Fitting a minibinder to a surface-adhesin E family protein

The surface to be covered is made mostly of loops: an alanine- and proline-containing stretch near the target's N terminus, an exposed histidine, and a tyrosine-rich patch with adjoining strands. The target is a surface-adhesin E family protein from Oxalobacteraceae, and the 65-residue binder meets it mainly with two helices.

Target sequence: MSTFFRHGAILCLALHALAAHAETAAPQTVDSLYERGQHELTANWRPLGKLHNAAVFVHHDVKKLDKDRVAVWRHYEYPYPEYFEKENAYLSARERVVVDCKTARVGVSDSSFYSGRFASGAIVGENKSVSLDMNVARPDSLEEQIVKSVCISKPRSKPVPKAKPAKAAEEKKAP

Starting binder: MTEEEFDEIYEKNFEDWFKHNKPKVENSTEEELEKFLKHAKLFIKWYENQYEEAKELGVFSPLPR

Predicted structure:
């Protein structure tokens, strides 16, 4: 490959980088960020919904914590800055959401706030919950949608005892 | 995009921010009003920085003559 061809490829890559920077410098809305996030976040993220001030995504990976609880990551994109501790501006955030599937309660165990979009730039703030505060997901909220999507009930039966089950009738109460 | 189109999106974002962040007239303290005004200034400063960055990156279309 001649030196001329490599310089041509470098110039093409530089022009594409400049065009990408110009596009990302344009002002954003919740709608534009919701569309962009479907392509700029990895395929492991799915659109969840829109708030007045944020486009919201949720990670496909659901981590089982124990019998009743799961964790999933939530991502926010803001069309204008939000502020951590008065003046530390951020444009995106990620939260580890803990869901209690038995009670339909949600809480946030971890938060990170990013100066740039799509978790770019510097982390300008972090929180870890010392004591997880969990609240019932409100009807018609994005939290309720998370609960419904990550909390899948399966039928359960009692373990079959090695002796004759005198209590098999309890397993048949529901059907 | 034009400078006018850029400003229209900013103005819409500011109106949304104002609507959801304006203090309630009946119950605002001076501290709440000062915080609101500080954040309004930060919003305007952020807009000015975004405008200058967009100008430097060649986002704006030339106006026809």
């Amino acid at each position: 490959m001649s030196t001329f061809f490599r310089h041509g490829a470098i110039l093409c890559l530089a022009l594409h980088a400049l065009a990408a920077h110009a596009e990302t410098a344009a002002p954003q809305t919740v709608d534009s960020l919701y569309e962009r996030g479907q392509h700029e976040l990895t395929a492991n993220w799915r659109p969840l919904g829109k708030l007045h001030n944020a486009a919201v995504f949720v990670h496909h990976d659901v981590k089982k914590l124990d019998k009743d609880r799961v964790a999933v990551w939530r991502h926010y994109e803001y069309p204008y800055p939000e502020y951590f501790e008065k003046e530390n501006a951020y444009l995106s955030a990620r939260e580890r959401v803990v869901v209690d599937c038995k009670t339909a309660r949600v809480g946030v165990s971890d938060s990170s706030f990013y100066s740039g979009r799509f978790a770019s730039g510097a982390i300008v703030g972090e929180n870890k919950s010392v004591s997880l505060d969990m609240n019932v997901a409100r009807p018609d909220s994005l939290e309720e949608q998370i609960v419904k999507s990550v909390c899948i009930s399966k039928p359960r039966s009692k373990p079959v005892p090695k002796a004759k089950p005198a209590k098999a009738a309890e397993e048949k109460k529901a059907p | 995009m034009t400078e006018e189109e850029f400003d229209e999106i900013y103005e819409k974002n500011f109106e949304d921010w104002f609507k959801h962040n304006k203090p309630k007239v009946e119950n605002s303290t001076e501290e709440e009003l000062e915080k609101f005004l500080k954040h309004a200034k930060l919003f305007i400063k952020w807009y000015e920085n975004q405008y200058e960055e967009a100008k430097e990156l060649g986002v704006f279309s030339p106006l026809p003559r």

All structures and outcomes here come from computation, with nothing measured at the bench. Each candidate makes substitutions in the best design so far and is compared with it.

1. What happens with D16->I + H20->Y + H39->K + S61->K? Prediction: the candidate comes out far ahead and becomes the best design so far. In helix 1, I16 and Y20 pack against target H52, giving up hydrogen bonds to it and to Y80. Binder position 39 loses its hydrogen bond to the backbone of target K86, binder K38 loses its salt bridge to target E87, and K61 makes no lasting contact. Covering the histidine may outweigh these polar losses, though no single substitution can be credited.

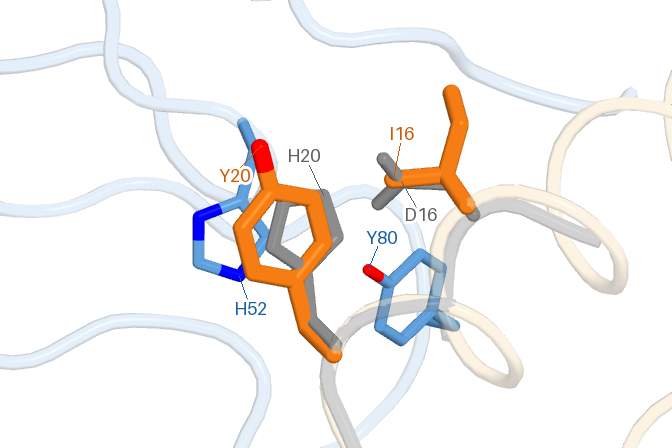
D16->I and H20->Y beside target H52 and Y80, with old side chains gray, new ones orange and target residues blue. Only one of the repeated predictions is pictured each time, with dashes for its possible hydrogen bonds; some don't hold up in repeat predictions, and the text doesn't count them.

2. How does M1->S + F6->I + Y20->H + E53->Q fare? Prediction: it is a much poorer predicted binder, with no reliable placement on the target. Binder M1 and F6 had rested on target P27, Y20 on H52, and E53 on H21 and A25. Smaller side chains may cover the proline and H52 too thinly.

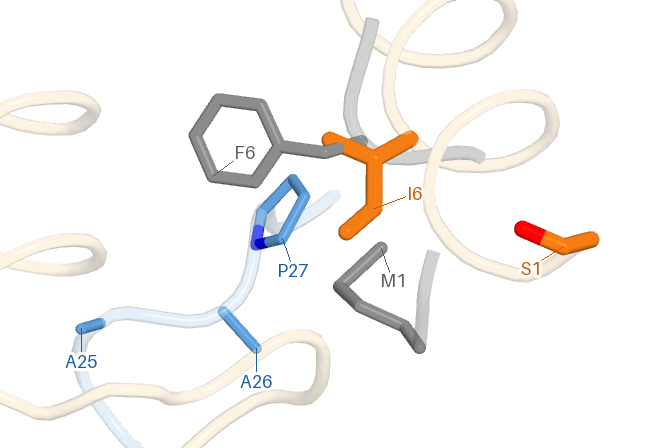
F6->I and M1->S near target A25, A26 and P27.

3. What does F6->E + K38->E + L57->F + V59->T do? Prediction: it strongly destabilizes the complex, leaving the binder's position uncertain. Reversing binder K38 should relieve repulsion from target K86. However, a charge replaces the ring on target P27, and the binder's nonpolar contacts with target A22, L57 and V59, both change, which could outweigh that relief.

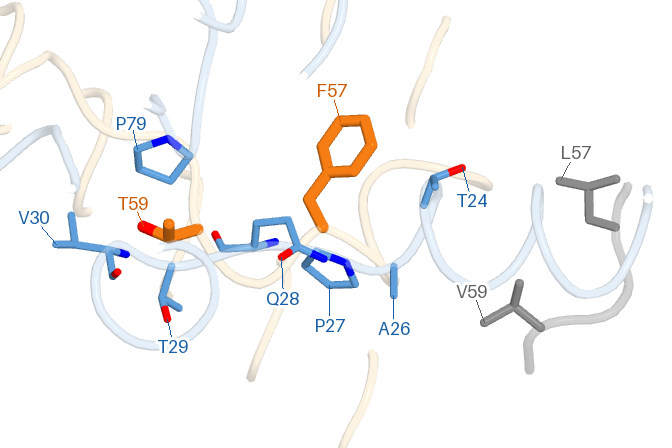
L57->F and V59->T, shown with target T24, A26 and P27.

4. Where does I9->A + L57->W land? Prediction: far below the best design so far, without a dependable docking. Alanine shortens a helix 1 contact with target P27, while tryptophan adds bulk where leucine met target H21 and A22. Either a gap or crowding could be responsible.

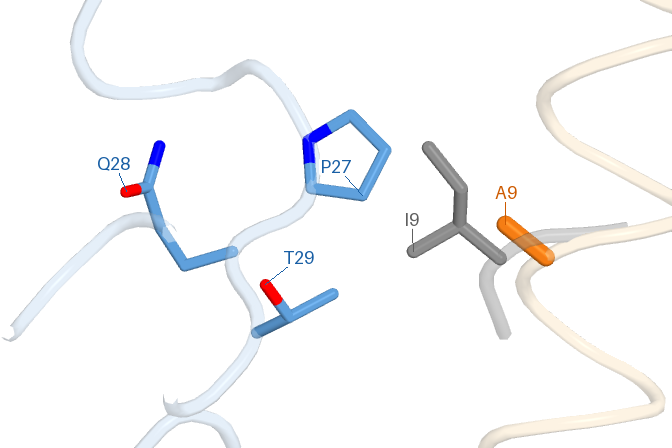
I9->A beside target P27, Q28 and T29.

5. What comes of N13->E + K38->W + F43->N + L57->W? Prediction: the set is very harmful, and no convincing complex forms. Binder N13 had hydrogen-bonded to the backbone of target Q28 and, like F43, lain against target Y80. Glutamate lacks asparagine's hydrogen-bond donor, and N43 offers no ring, so that patch probably suffers whatever the tryptophans do.

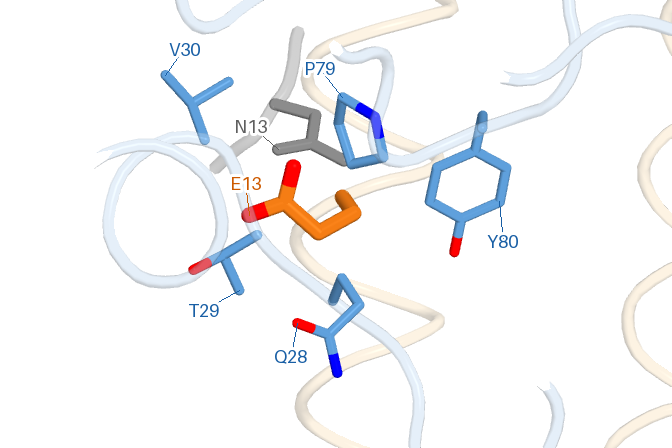
N13->E among target Q28, T29 and Y80.

6. How about I9->L + K38->Y + F43->P + E53->D? Prediction: it falls far behind, with no trustworthy pose. Proline removes the binder's F43 ring from target Y80 and may kink helix 2. It is the likeliest culprit, although the side chains that met target P27 and H21, at binder positions 9 and 53, change too.

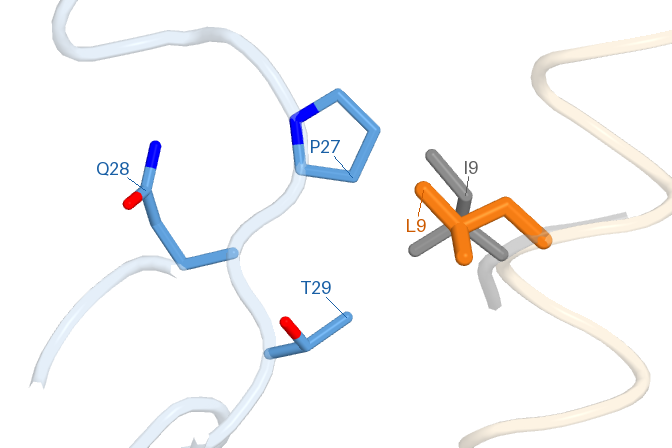
I9->L next to target P27, Q28 and T29.

7. What is the effect of F43->M alone? Prediction: the complex is greatly destabilized. Methionine in helix 2 still touches target Y80, but the binder shifts. Being nonpolar seems insufficient here, and a flat, rigid ring probably supports the tyrosine better than a flexible chain.

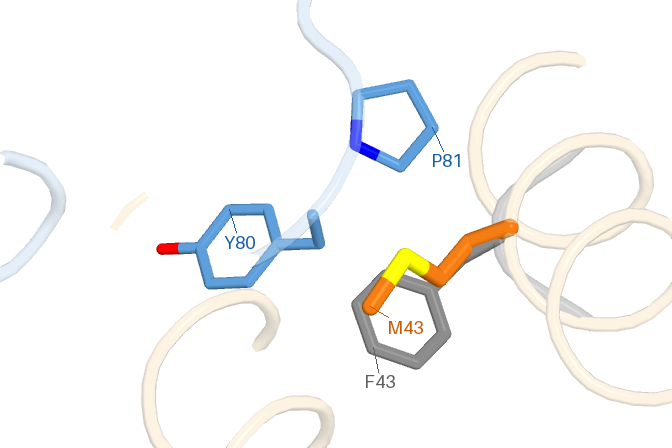
F43->M beside target Y80 and P81.

8. How does F6->Y + I16->E + Q50->I + E53->R compare? Prediction: it scores far below the best design so far. Binder Y6 and E16 keep their partners, target P27 and H52, and I50 only grazes target A25. R53 loses the glutamate's hydrogen bond to target H21 and its packing on H21 and A25. As the binder moves, its I9 gains target T29 while V59 leaves A22, so helix 2's weaker hold may contribute.

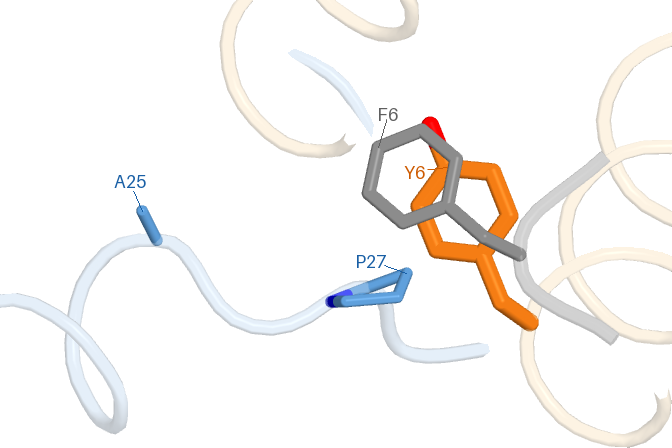
F6->Y near target A25 and P27.

9. What follows from M1->D + I9->G + Q50->M + E53->S? Prediction: a far poorer binder that finds no clear placement. Two nonpolar contacts with target P27 give way to a charge and a glycine, which may also loosen helix 1. Serine is probably too short to reach target H21 as E53 did.

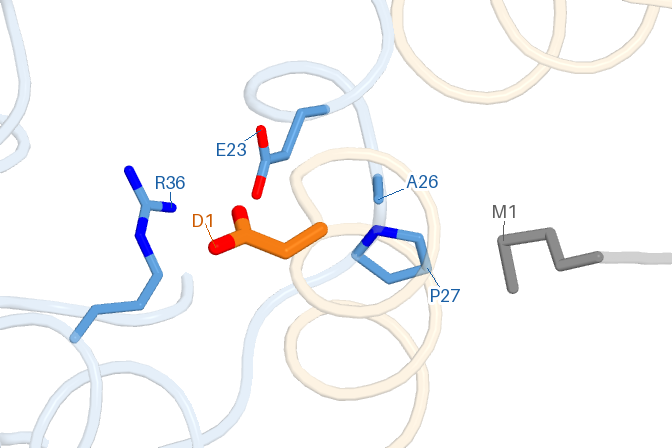
M1->D with target E23, A26, P27 and R36.

10. What does W46->F do by itself? Prediction: it is helpful, and this candidate becomes the best design so far. The smaller ring retains target P81 and L91. Nearby, binder Y47 gains contact with target Y80, and binder Q50 packs on target A25 and hydrogen-bonds to its backbone. Less bulk apparently lets helix 2 settle more closely.

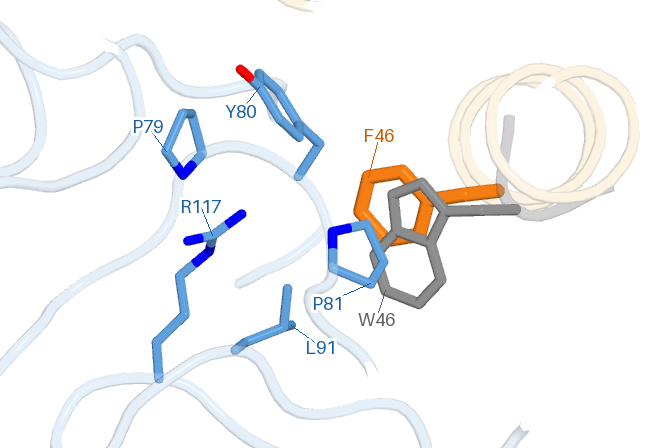
W46->F among target Y80, P81 and L91.

11. How does I16->E + F46->Y + Q50->S + L57->I turn out? Prediction: it comes out well behind, by a large margin. Binder E16 hardly reaches target H52, and Y46 keeps P81 but loses L91. Binder S50 retains only a hydrogen bond to the backbone of target A25, and I57 holds H21 but drops L18 and A22. Packing thins at every changed site, which plausibly explains the loss.

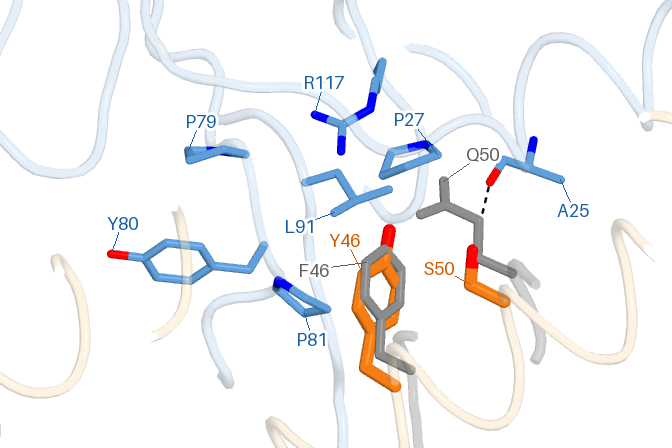
F46->Y and Q50->S with target A25, P27, P81 and L91.

12. What about L42->N + V59->L? Prediction: the pair is strongly destabilizing. Binder N42 still meets target Y83, and L59 reaches target A22. In the altered pose, binder Y47 gains a hydrogen bond to the backbone of target P79, while Q50 loses its bond to A25. A polar amide may be a poor substitute for leucine against the tyrosine.

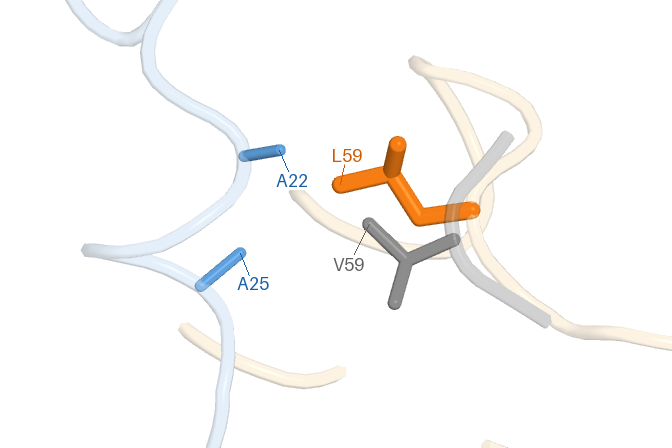
V59->L near target A22 and A25.

13. What happens with W17->L? Prediction: it is a poorer binder. Leucine in helix 1 still contacts target Y80, but binder Y47 no longer does. The broad indole may help organize the side chains around that tyrosine.

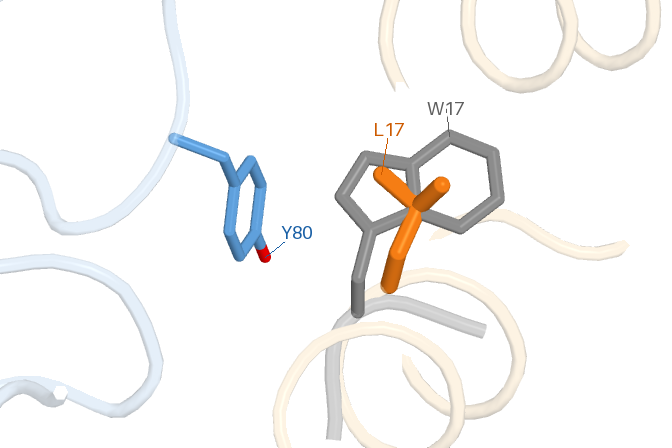
W17->L beside target Y80.

14. How does F6->T + K12->R + L42->F + F46->M do? Prediction: it scores far lower and cannot be placed with confidence. The binder loses rings that lay on target P27 and on P81 and L91, and puts a larger side chain where L42 met target Y83. Binder K12 had only brushed target T29 and D31, so the packing changes are the stronger suspects.

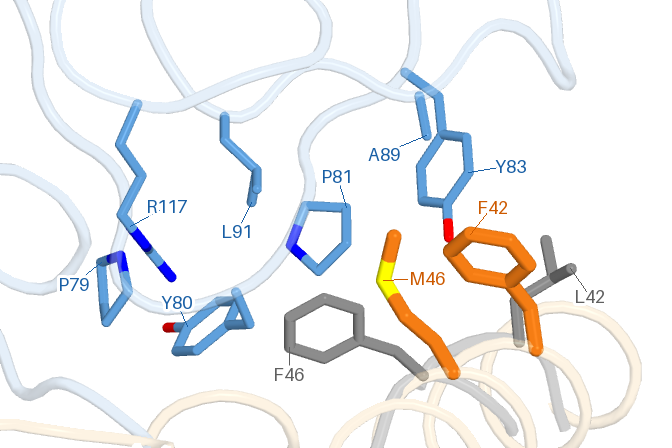
F46->M and L42->F with target P81, Y83 and L91.

15. What results from W17->L + V25->G? Prediction: the combination is very harmful. Binder L17 stays on target Y80, but the pose changes and binder Q50 slips off target P27. Neither valine nor glycine at binder position 25 holds the target. Since W17->L alone costs less, glycine may add to the damage by loosening the loop between the helices.

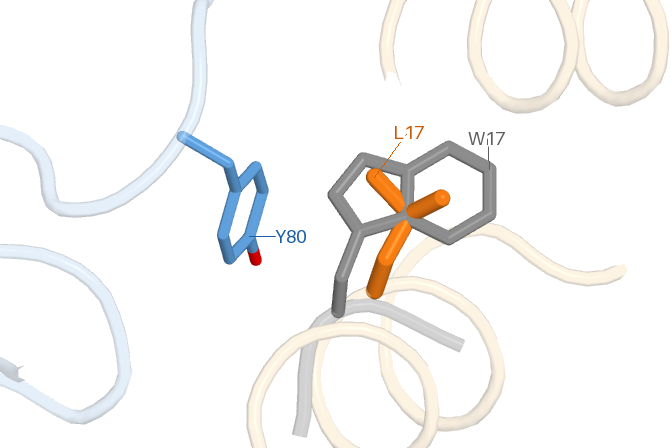
W17->L next to target Y80.

16. What is the effect of Y47->F? Prediction: it is harmless but brings no clear gain, so the binder keeps Y47. Phenylalanine stays on target Y80 and also reaches P27 as the pose adjusts. The hydroxyl appears dispensable.

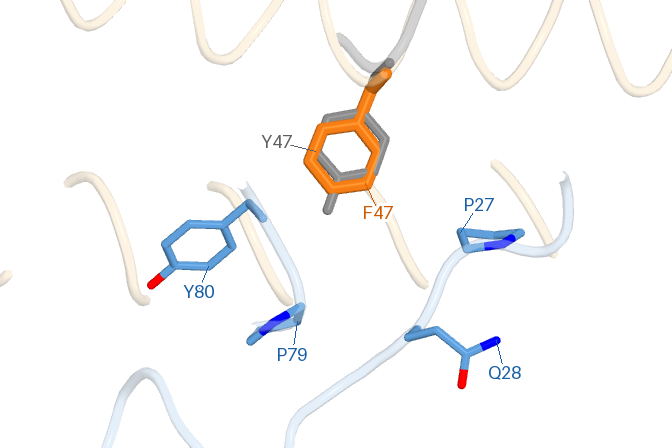
Y47->F with target P27, P79 and Y80.

17. How does Q50->L + L57->K fare? Prediction: it comes out ahead and is carried forward. Binder L50 packs on target A25 and P27, giving up glutamine's hydrogen bonds to the A25 and A26 backbone. The binder shifts, and K57 merely skims target A25 where leucine had covered L18, H21 and A22. Leucine may suit the small nonpolar patch at A25 and P27, but the two effects cannot be separated.

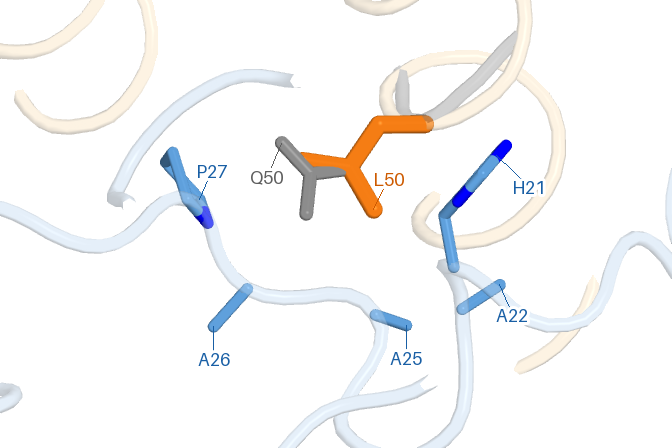
Q50->L beside target A25, A26 and P27.

18. What does E3->Q + Y20->F + F43->M + L50->E bring? Prediction: a much poorer binder. Binder position 3 remains without steady contact, while F20 and M43 keep target H52 and Y80. Binder E50 loses P27 and scarcely meets target A25 and A26. The pose moves, pulling binder N13 and Y47 off target Y80 and I9 off T29. F43->M, very harmful alone, could account for much of this.

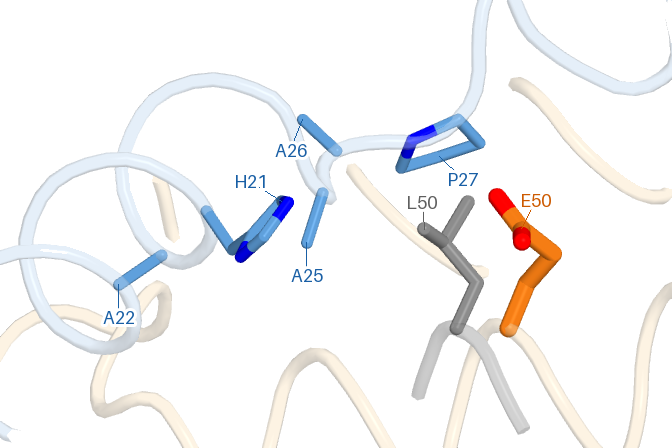
L50->E near target A25, A26 and P27.

The best design overall is candidate 17, carrying D16->I + H20->Y + H39->K + W46->F + Q50->L + L57->K + S61->K. It is a far better predicted binder than the start, with a confidently modelled interface.

Final binder: MTEEEFDEIYEKNFEIWFKYNKPKVENSTEEELEKFLKKAKLFIKFYENLYEEAKEKGVFKPLPR

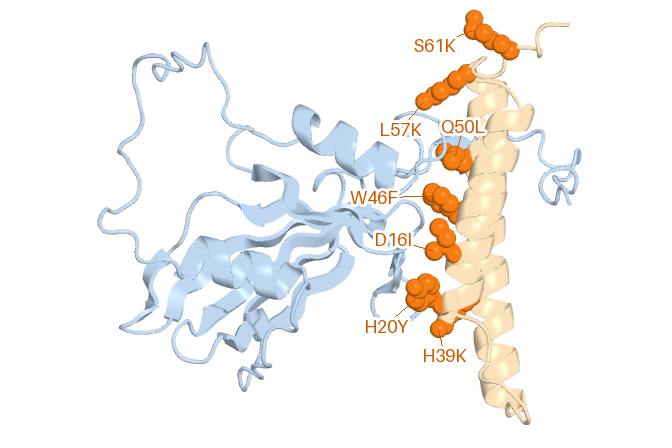
The final complex, with the target pale blue, the binder pale orange and side chains that differ from the start as orange spheres.

The predictions favor aromatic packing around target Y80. Single substitutions support phenylalanine at binder position 43 and tryptophan at 17, while either tyrosine or phenylalanine serves at 47. At binder position 46, phenylalanine suits target P81 and L91 better than tryptophan does.

Evidence elsewhere comes from combined substitutions and is less certain. It favors binder M1, F6, I9 and L50 around target P27, I16 and Y20 over target H52, L42 against target Y83, and N13 bonded to the backbone of target Q28. The predictions argue against replacing the rings at 17 and 43 with aliphatic chains and, more tentatively, against charged or tiny residues on the nonpolar patches and glycine or proline that could disturb the fold. Both winning combinations give up hydrogen bonds, suggesting that close packing matters more on this surface.